# Design review: a nanobody against a phage head-tail joining protein

The target, a phage head-tail joining protein from Rhodobacterales (possibly one domain of it): MSVRAIPELNRAMVLETRALTPDGGGGHVDGWVALGTLWAAVERPAARLVADGAREVPALRVRIIVRAAPAGQARRPVPGQRLRQDDRLFHIKAVSEYDAKGRFLQLWAEEAQS

The starting nanobody (VHH): EVQLVESGGGVVQPGGSLRLSCAASGFSYDVYIYYWYRQAAGIERELIASIAGDDDTDYVDSVKGRFTISRDNSENTMYLQMNSLRAEDTGLYYCAAVVFNRSTGNPEIYLYWGQGTLVTVSS

Structure prediction before any mutation:
């Protein structure tokens, strides 16, 4: 039986979700709020050249691995949230279990440029 | 609408303690996460502590071990116990809350702010 390697969760990232803030005039401002700090491993697919020499558009795809918070807890990521590390933003597009026992989640994310 | 009212600020000597409270009202919404922020003069407002679930807390390093956030869901109140206060802890302390509608058909999440309570740590 194969067992996935335990990821090295060595990057602190802040999980954020969208929230609406009243603007004082009856409307709302869309913004982001912190849900908590997660320790993560970040894996990037290498940029590659295709056979005709064109570069694949890089790395809107990043795999981020975190410990699985229990279902329903604020620190359990879902699609539509983002992770922040300093000025870097990673918008979460998909979430699945990383390992068979569900101890880790894998997040497929797109990095926004600052 | 949700309203947040902070209390418990005041003047205290270095090494002293204060307990801040944040009472939430306007109960068509459930509070998902409470926050404490602080703002010193000339500095951007800083998130210092959060509490989501019963014991799902997070702190910035500068207050870890000295401050404790807690909540009482039966009274819709959140607290910040501040021990071993230092001069650099002086500032306006704001409660904030992320809330969602109790109606199961509304996915929207809202952020509300309190007005702030002043904490002054001086000799």
């Amino acid at each position: 039986m194969s067992v996935r390697a335990i990821p090295e969760l060595n990057r602190a990232m802040v999980l954020e979700t969208r929230a609406l803030t009243p603007d004082g005039g009856g409307g709302h401002v869309d913004g982001w709020v912190a849900l908590g700090t997660l320790w993560a491993a970040v894996e990037r697919p290498a940029a590659r050249l295709v056979a005709d020499g064109a570069r694949e558009v890089p790395a809107l795809r990043v795999r981020i691995i975190v410990r699985a918070a229990p279902a329903g807890q604020a620190r359990r990521p879902v699609p539509g949230q983002r992770l922040r590390q300093d000025d870097r933003l990673f918008h979460i597009k998909a979430v699945s279990e990383y390992d068979a026992k569900g101890r880790f989640l894998q997040l497929w994310a797109e990095e926004a440029q600052s | 609408e949700v309203q947040l009212v902070e209390s418990g600020g005041g003047v205290v000597q270095p090494g002293g303690s204060l307990r801040l409270s944040c009472a939430a009202s306007g109960f068509s919404y459930d509070v998902y996460i409470y926050y404490w922020y602080r703002q010193a003069a000339g500095i951007e407002r800083e998130l210092i502590a959060s509490i989501a679930g019963d014991d799902d807390t997070d702190y910035v390093d500068s207050v870890k071990g000295r401050f404790t956030i807690s909540r009482d869901n039966s009274e819709n109140t959140m607290y910040l116990q501040m021990n071993s206060l230092r001069a650099e802890d002086t500032g306006l302390y704001y409660c904030a809350a992320v809330v969602f509608n109790r109606s199961t058909g509304n996915p929207e999440i809202y952020l509300y702010w309190g007005q702030g309570t002043l904490v002054t740590v001086s000799s």

The site comprises target strand residues Thr17 to Pro22, His28 and Val33 to Thr37, plus loop residues Ala74 and Arg75. The binder's CDR3 pairs its backbone with target Leu20, CDR1 lies against Ala34, Leu35 and Ala74, and CDR2 makes polar contacts with Thr37 and Arg75. Numbering is sequential along each chain and follows no antibody scheme.

All structures and binding effects here are computed rather than measured, and may be mistaken. Each trial makes a swap in the current lead, the best design so far.

## Trial 1: Y32W

Y32W, placed in the starting design, leaves predicted binding about where it was. In CDR1, Tyr32 rests against target Ala74, and tryptophan keeps that contact while reaching Gln73. Binder Ile33 also picks up Ala74, but Thr57 loses its backbone hydrogen bond to target Arg75, and Asp58 stops packing against that arginine. The gains and losses may cancel, and the swap is not kept.

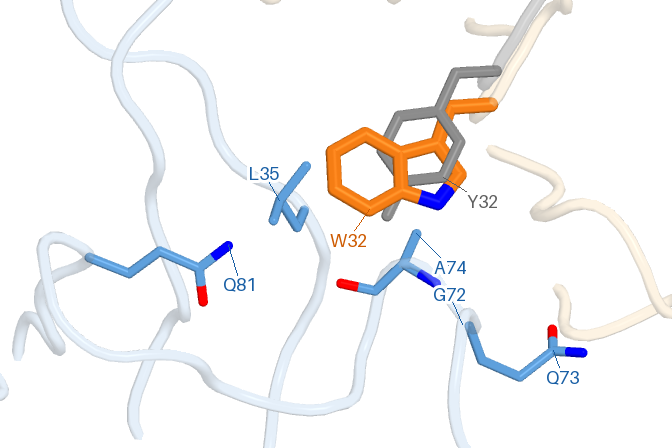
Y32W, with the old side chain in gray, the new one in orange and target residues, including Leu35, Gln73 and Ala74, in blue. These views use one predicted model apiece and draw its polar contacts as dashes; the text counts only contacts that most of the models share.

## Trial 2: D54Q

The prediction for D54Q against the target is favorable. Neither aspartate nor glutamine at this CDR2 position makes a lasting contact with the target, so the contacts do not explain the gain. Removing a negative charge near binder Asp55, Asp56 and Asp58 might ease repulsion within the loop. The D54Q design becomes the current lead.

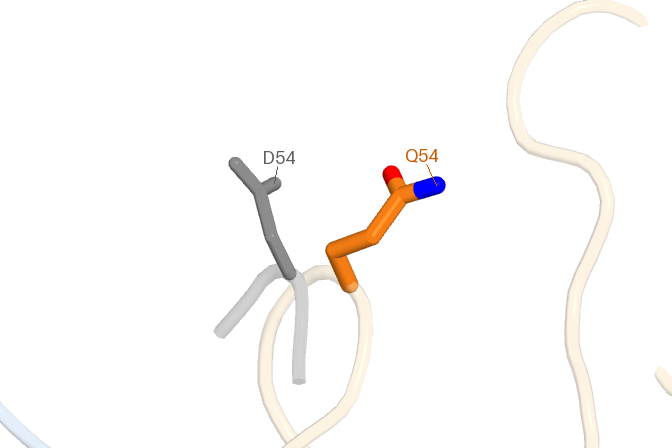
D54Q, with no target residue near enough to be drawn.

## Trial 3: T57I

With T57I present, the binder's hold on the target is expected to loosen. Thr57 in CDR2 makes a backbone hydrogen bond with target Arg75, whereas Ile57 only grazes that residue. Isoleucine offers the same backbone groups, so the larger, nonpolar side chain may act by shifting how the loop sits. Thr57 stays.

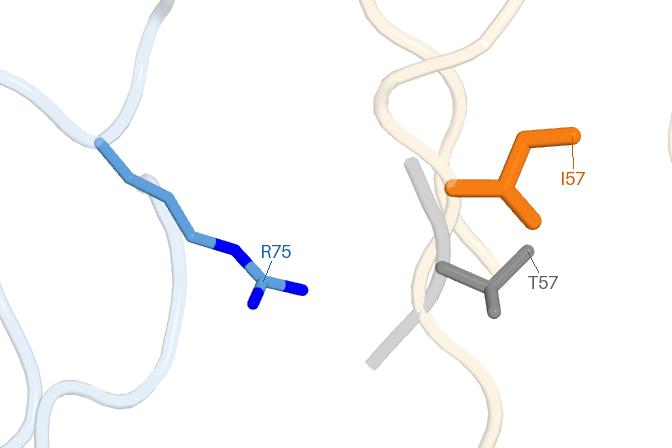
T57I beside target Arg75.

## Trial 4: Y110F

As a result of Y110F, predicted affinity is neither appreciably gained nor lost. Either ring at this CDR3 position lies against target Leu20 and His28. This suggests that the aromatic surface does the work and the hydroxyl adds little. The current lead keeps Tyr110.

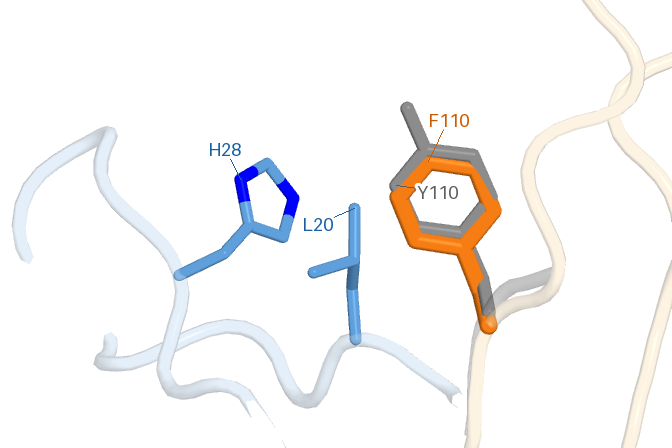
Y110F with target Leu20 and His28.

## Trial 5: D58G

D58G, placed in the current lead, shifts predicted binding sharply for the worse. Asp58 in CDR2 hydrogen-bonds to both the backbone and the side chain of target Thr37, and the glycine variant cannot be placed reliably on the target. Glycine removes the carboxylate and makes the backbone more flexible, either of which could undo a polar anchor. The swap is dropped.

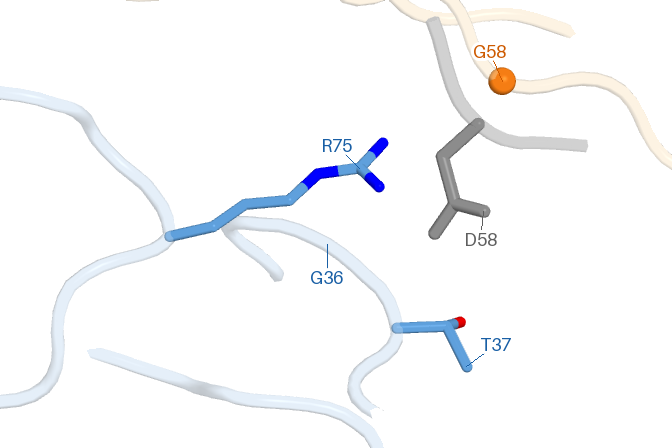
D58G with target Gly36, Thr37 and Arg75.

## Trial 6: I33W

For I33W, the computed effect on binding is strongly unfavorable. Ile33 in CDR1 makes a hydrophobic contact with target Leu35, and with tryptophan no dependable binding arrangement emerges. A plausible reading is that the rigid indole is too bulky for a space that suits an aliphatic side chain. Ile33 is retained.

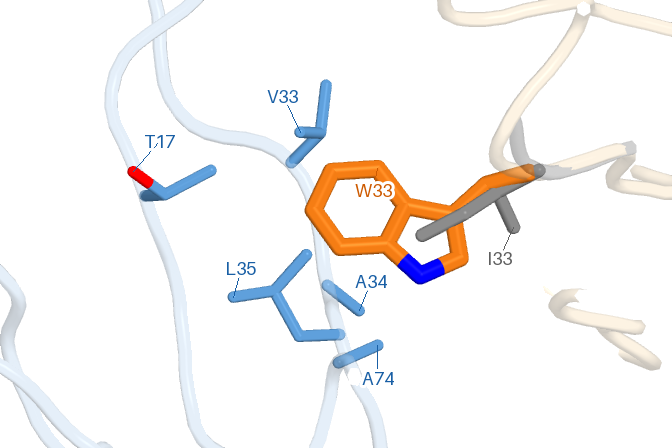
I33W laid onto the earlier design's pose, with target Thr17, Val33, Ala34, Leu35 and Ala74.

## Trial 7: I109T

Once I109T is present, the modelled hold on the target loosens greatly. Ile109 in CDR3 sits against target Ala19 while its backbone hydrogen-bonds to that of Leu20. With threonine, the binder's placement becomes uncertain. The smaller, more polar side chain probably supplies too little hydrophobic surface to support the backbone pairing, and it is not carried forward.

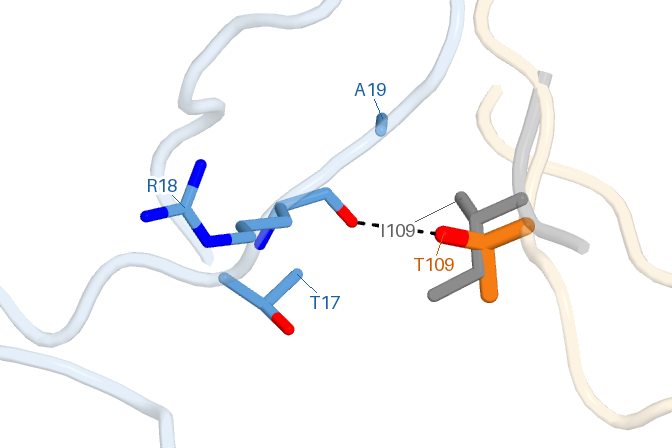
I109T with target Thr17, Arg18 and Ala19.

## Trial 8: Y35F

As a result of Y35F, predicted affinity falls. Binder Tyr35 in CDR1 hydrogen-bonds to the backbone of target Ala34, while phenylalanine, lacking the hydroxyl, simply rests against Val33 and Ala34.

Contacts with target Arg75 also rearrange: binder Ser50 gains a hydrogen bond, Asp56 gains a backbone hydrogen bond and packing, and Thr57 loses its backbone bond. The additions apparently do not cover the losses, and Tyr35 stays.

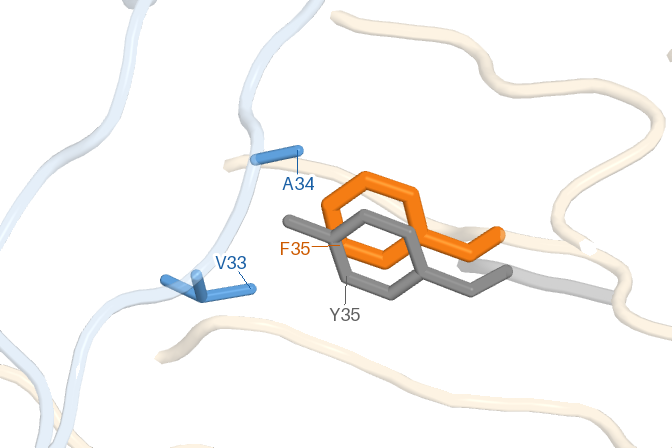
Y35F with target Val33 and Ala34.

## Trial 9: L111T

Placing L111T in the current lead gives a large, unfavorable shift in predicted binding. Leu111 in CDR3 pairs its backbone with target Leu20 and lays its side chain against Val33. The threonine variant has no well-defined bound position. As at position 109, a short polar residue seems a poor substitute for hydrophobic packing beside the paired backbones, and the leucine remains.

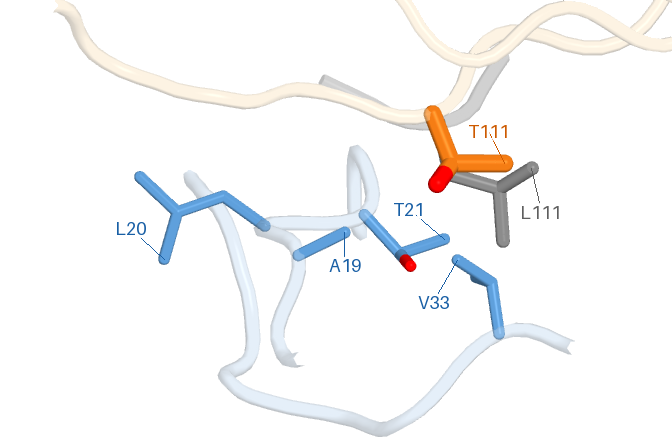
L111T with target Ala19, Leu20, Thr21 and Val33.

## Trial 10: I109L

The prediction for I109L against the target is favorable. Leucine keeps isoleucine's contact with target Ala19 and its backbone hydrogen bond with Leu20, so no new contact accounts for the gain. The two side chains are the same size, but leucine branches farther from the backbone and may fit this surface more comfortably. The current lead is now D54Q+I109L.

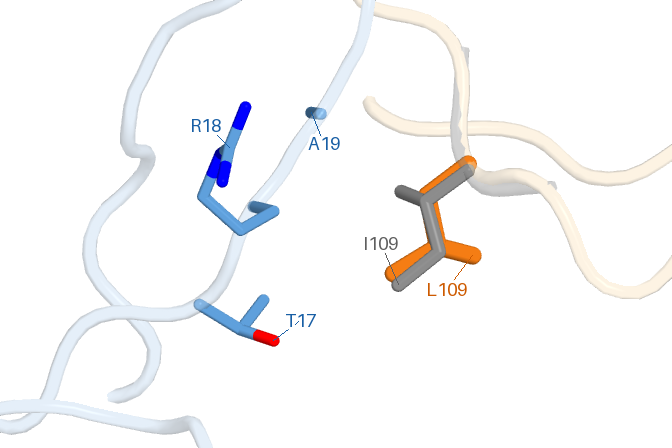
I109L with target Thr17, Arg18 and Ala19.

## Trial 11: Y35H

With Y35H present, the binder's hold is expected to loosen greatly. In the current lead, Tyr35 both touches target Ala34 and hydrogen-bonds to its backbone. Histidine does the same, leaving the loss unexplained by contacts. Its shorter, more polar ring may reach the bond less easily or cost more to bury. Together with Y35F, this suggests that both tyrosine's ring and its hydroxyl matter, and the tyrosine is kept.

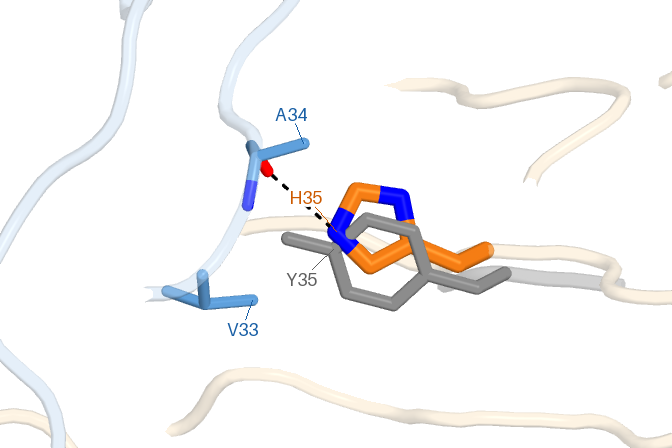
Y35H with target Val33 and Ala34.

## Trial 12: T57I

With T57I now added to D54Q+I109L, predicted affinity is essentially unchanged. This time Ile57 preserves the backbone hydrogen bond with target Arg75. Binder Asp56 gains a hydrogen bond to the backbone of target Ala74, while Asp58 stops packing against Arg75.

The contrast with trial 3 suggests that keeping the backbone bond matters more than which side chain sits here. The swap brings no advantage and is left out.

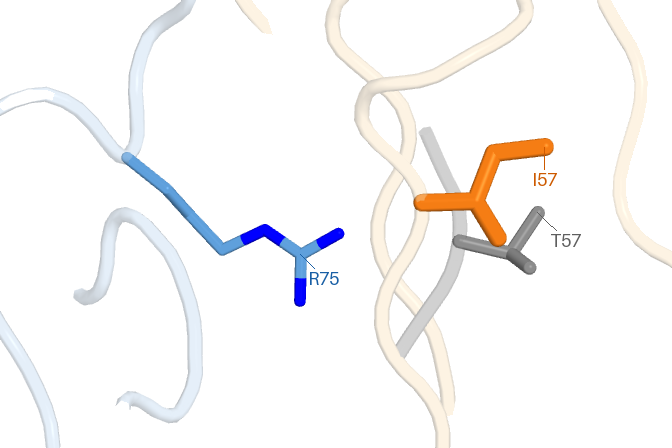
T57I with target Arg75.

## Trial 13: F100L

F100L, placed in the current lead, leaves modelled binding much as it was. Neither phenylalanine nor leucine at this CDR3 position touches the target consistently. Exchanging hydrophobic residues outside the contact surface plausibly changes little, and Phe100 stays.

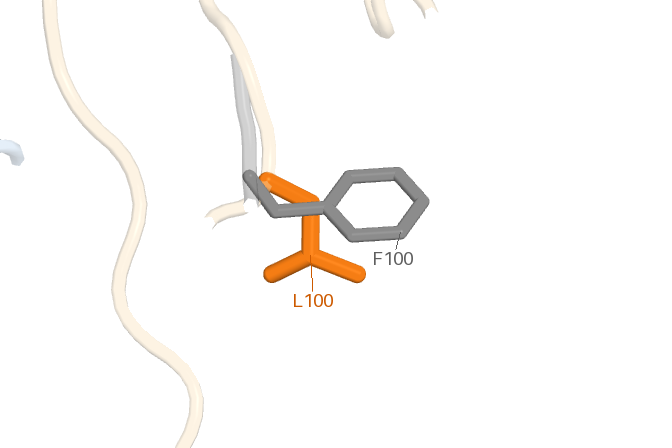
F100L, with no target residue within drawing range.

## Trial 14: Y112K

For Y112K, the computed effect on binding is strongly unfavorable. Tyr112 in CDR3 lies against target Pro22, whereas lysine gives up that contact and only brushes His28. Binder Leu111 gains a contact with target Thr21, which evidently does not compensate. Aromatic faces pack well against proline rings, and a flexible, charged chain probably cannot replace that fit. The swap is dropped.

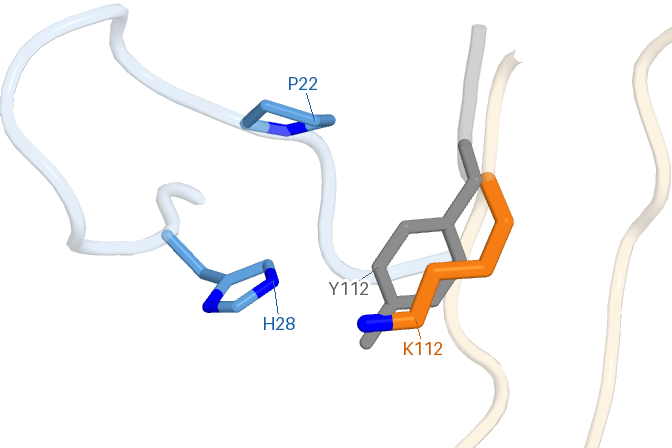
Y112K with target Pro22 and His28.

## Trial 15: Y32N

Provided Y32N is present, the hold on the target is predicted to loosen. Binder Tyr32 reaches target Ala74, but the shorter asparagine finds no steady partner. Since tryptophan is tolerated here, the position seems to need a side chain large enough to cover Ala74, with some freedom in ring shape. The current lead keeps Tyr32.

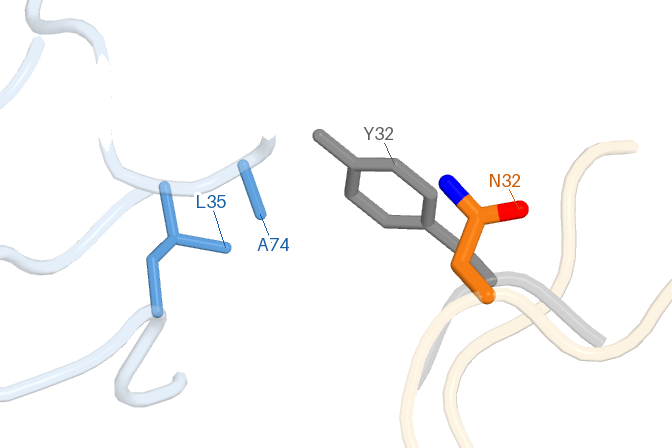
Y32N with target Leu35 and Ala74.

## Trial 16: D56Y

As a result of D56Y, computed affinity falls. Asp56 in CDR2 forms a salt bridge with target Arg75, which tyrosine trades for a hydrogen bond and packing with Gln73. Binder Asp58 also loses its own salt bridge and packing with Arg75, while Tyr32 gains contact with target Leu35. Charge pairing around the arginine appears to be worth more than the new neutral contacts, and Asp56 remains.

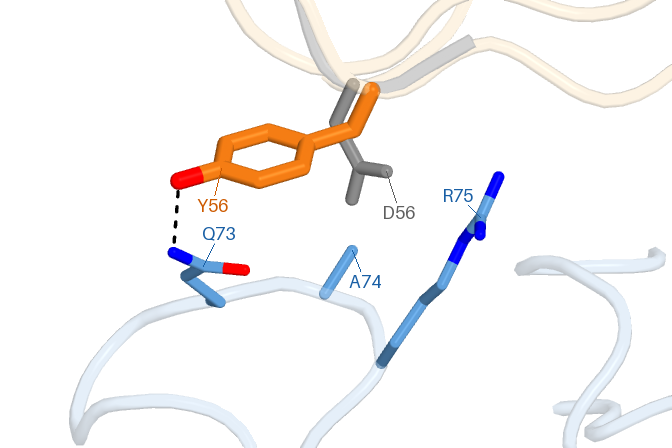
D56Y with target Gln73, Ala74 and Arg75.

## Trial 17: Y35F

Y35F, placed this time in D54Q+I109L, again shifts predicted binding unfavorably. Phenylalanine touches target Val33 and Ala34 but cannot make tyrosine's hydrogen bond to the Ala34 backbone.

As before, binder Ser50 and Asp56 gain hydrogen bonds with target Arg75 while Thr57 loses its own. In addition, binder Tyr32 picks up target Leu35, and Asp58 loses packing and a hydrogen bond with Thr37. The hydroxyl may therefore help position neighboring CDR2 as well. The swap is not kept.

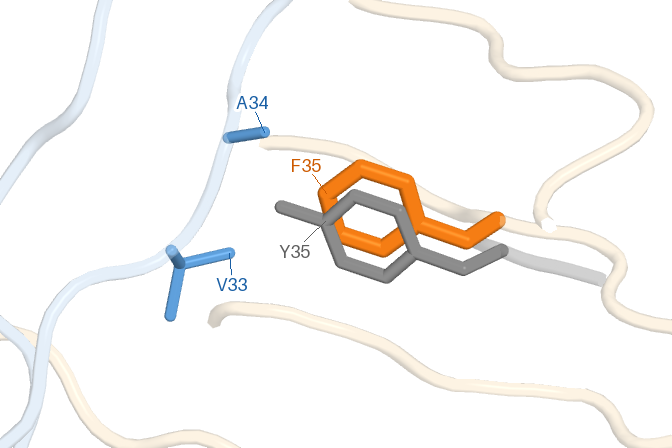
Y35F beside target Val33 and Ala34.

## Trial 18: L109V

The prediction for L109V against the target is strongly unfavorable. Valine retains the contact with target Ala19 and the backbone hydrogen bond with Leu20, so the contacts alone give no reason. Across this position, however, leucine does best, isoleucine comes next, and the smaller valine and threonine both fare poorly. Nonpolar character seems insufficient without enough reach, and Leu109 stays.

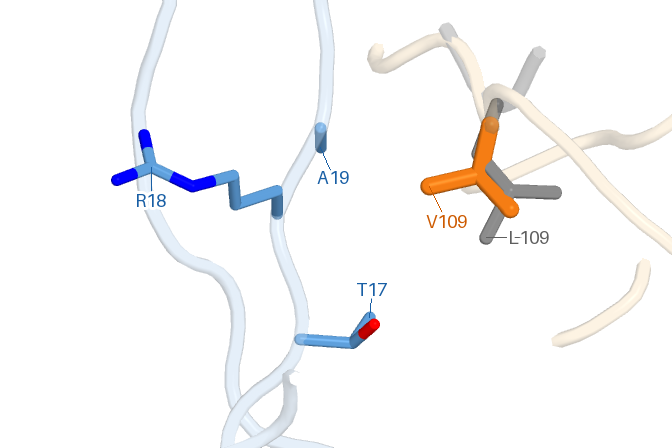
L109V with target Thr17, Arg18 and Ala19.

## The resulting design: D54Q+I109L

The best design overall carries D54Q+I109L: EVQLVESGGGVVQPGGSLRLSCAASGFSYDVYIYYWYRQAAGIERELIASIAGQDDTDYVDSVKGRFTISRDNSENTMYLQMNSLRAEDTGLYYCAAVVFNRSTGNPELYLYWGQGTLVTVSS

Its predicted binding is far better than that of the starting design, although confidence in the modelled interface is only moderate. Each swap improves the prediction in its own trial, and neither gives the swapped residue a new target partner.

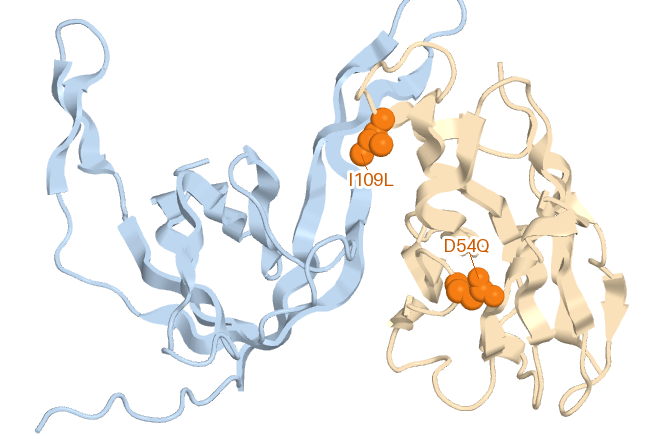
The whole final complex, with the target in pale blue, the binder in pale orange and the side chains changed by D54Q+I109L as orange spheres.

## What this target wants from a binder

Along target Ala19 to Pro22, the predictions favor a CDR3 that pairs its backbone with Leu20 and packs hydrophobic side chains alongside. Leucine is preferred among the residues tried at binder positions 109 and 111. Position 110 accepts tyrosine or phenylalanine, and position 112 favors tyrosine against target Pro22.

In CDR1, they favor a large aromatic at 32 against target Ala74, a compact hydrophobic residue at 33 against Leu35, and tyrosine at 35 to bond with the Ala34 backbone. In CDR2, they favor aspartates at 56 and 58 around target Arg75, with Asp58 also engaging Thr37 and position 57 keeping its backbone bond to the arginine. Away from direct contact, glutamine is preferred to aspartate at 54.

The predictions argue most strongly against threonine or valine at binder position 109, threonine at 111, lysine at 112, tryptophan at 33, histidine at 35 and glycine at 58. Asparagine at 32, phenylalanine at 35 and tyrosine at 56 carry smaller but clear predicted costs, the last two despite making new contacts.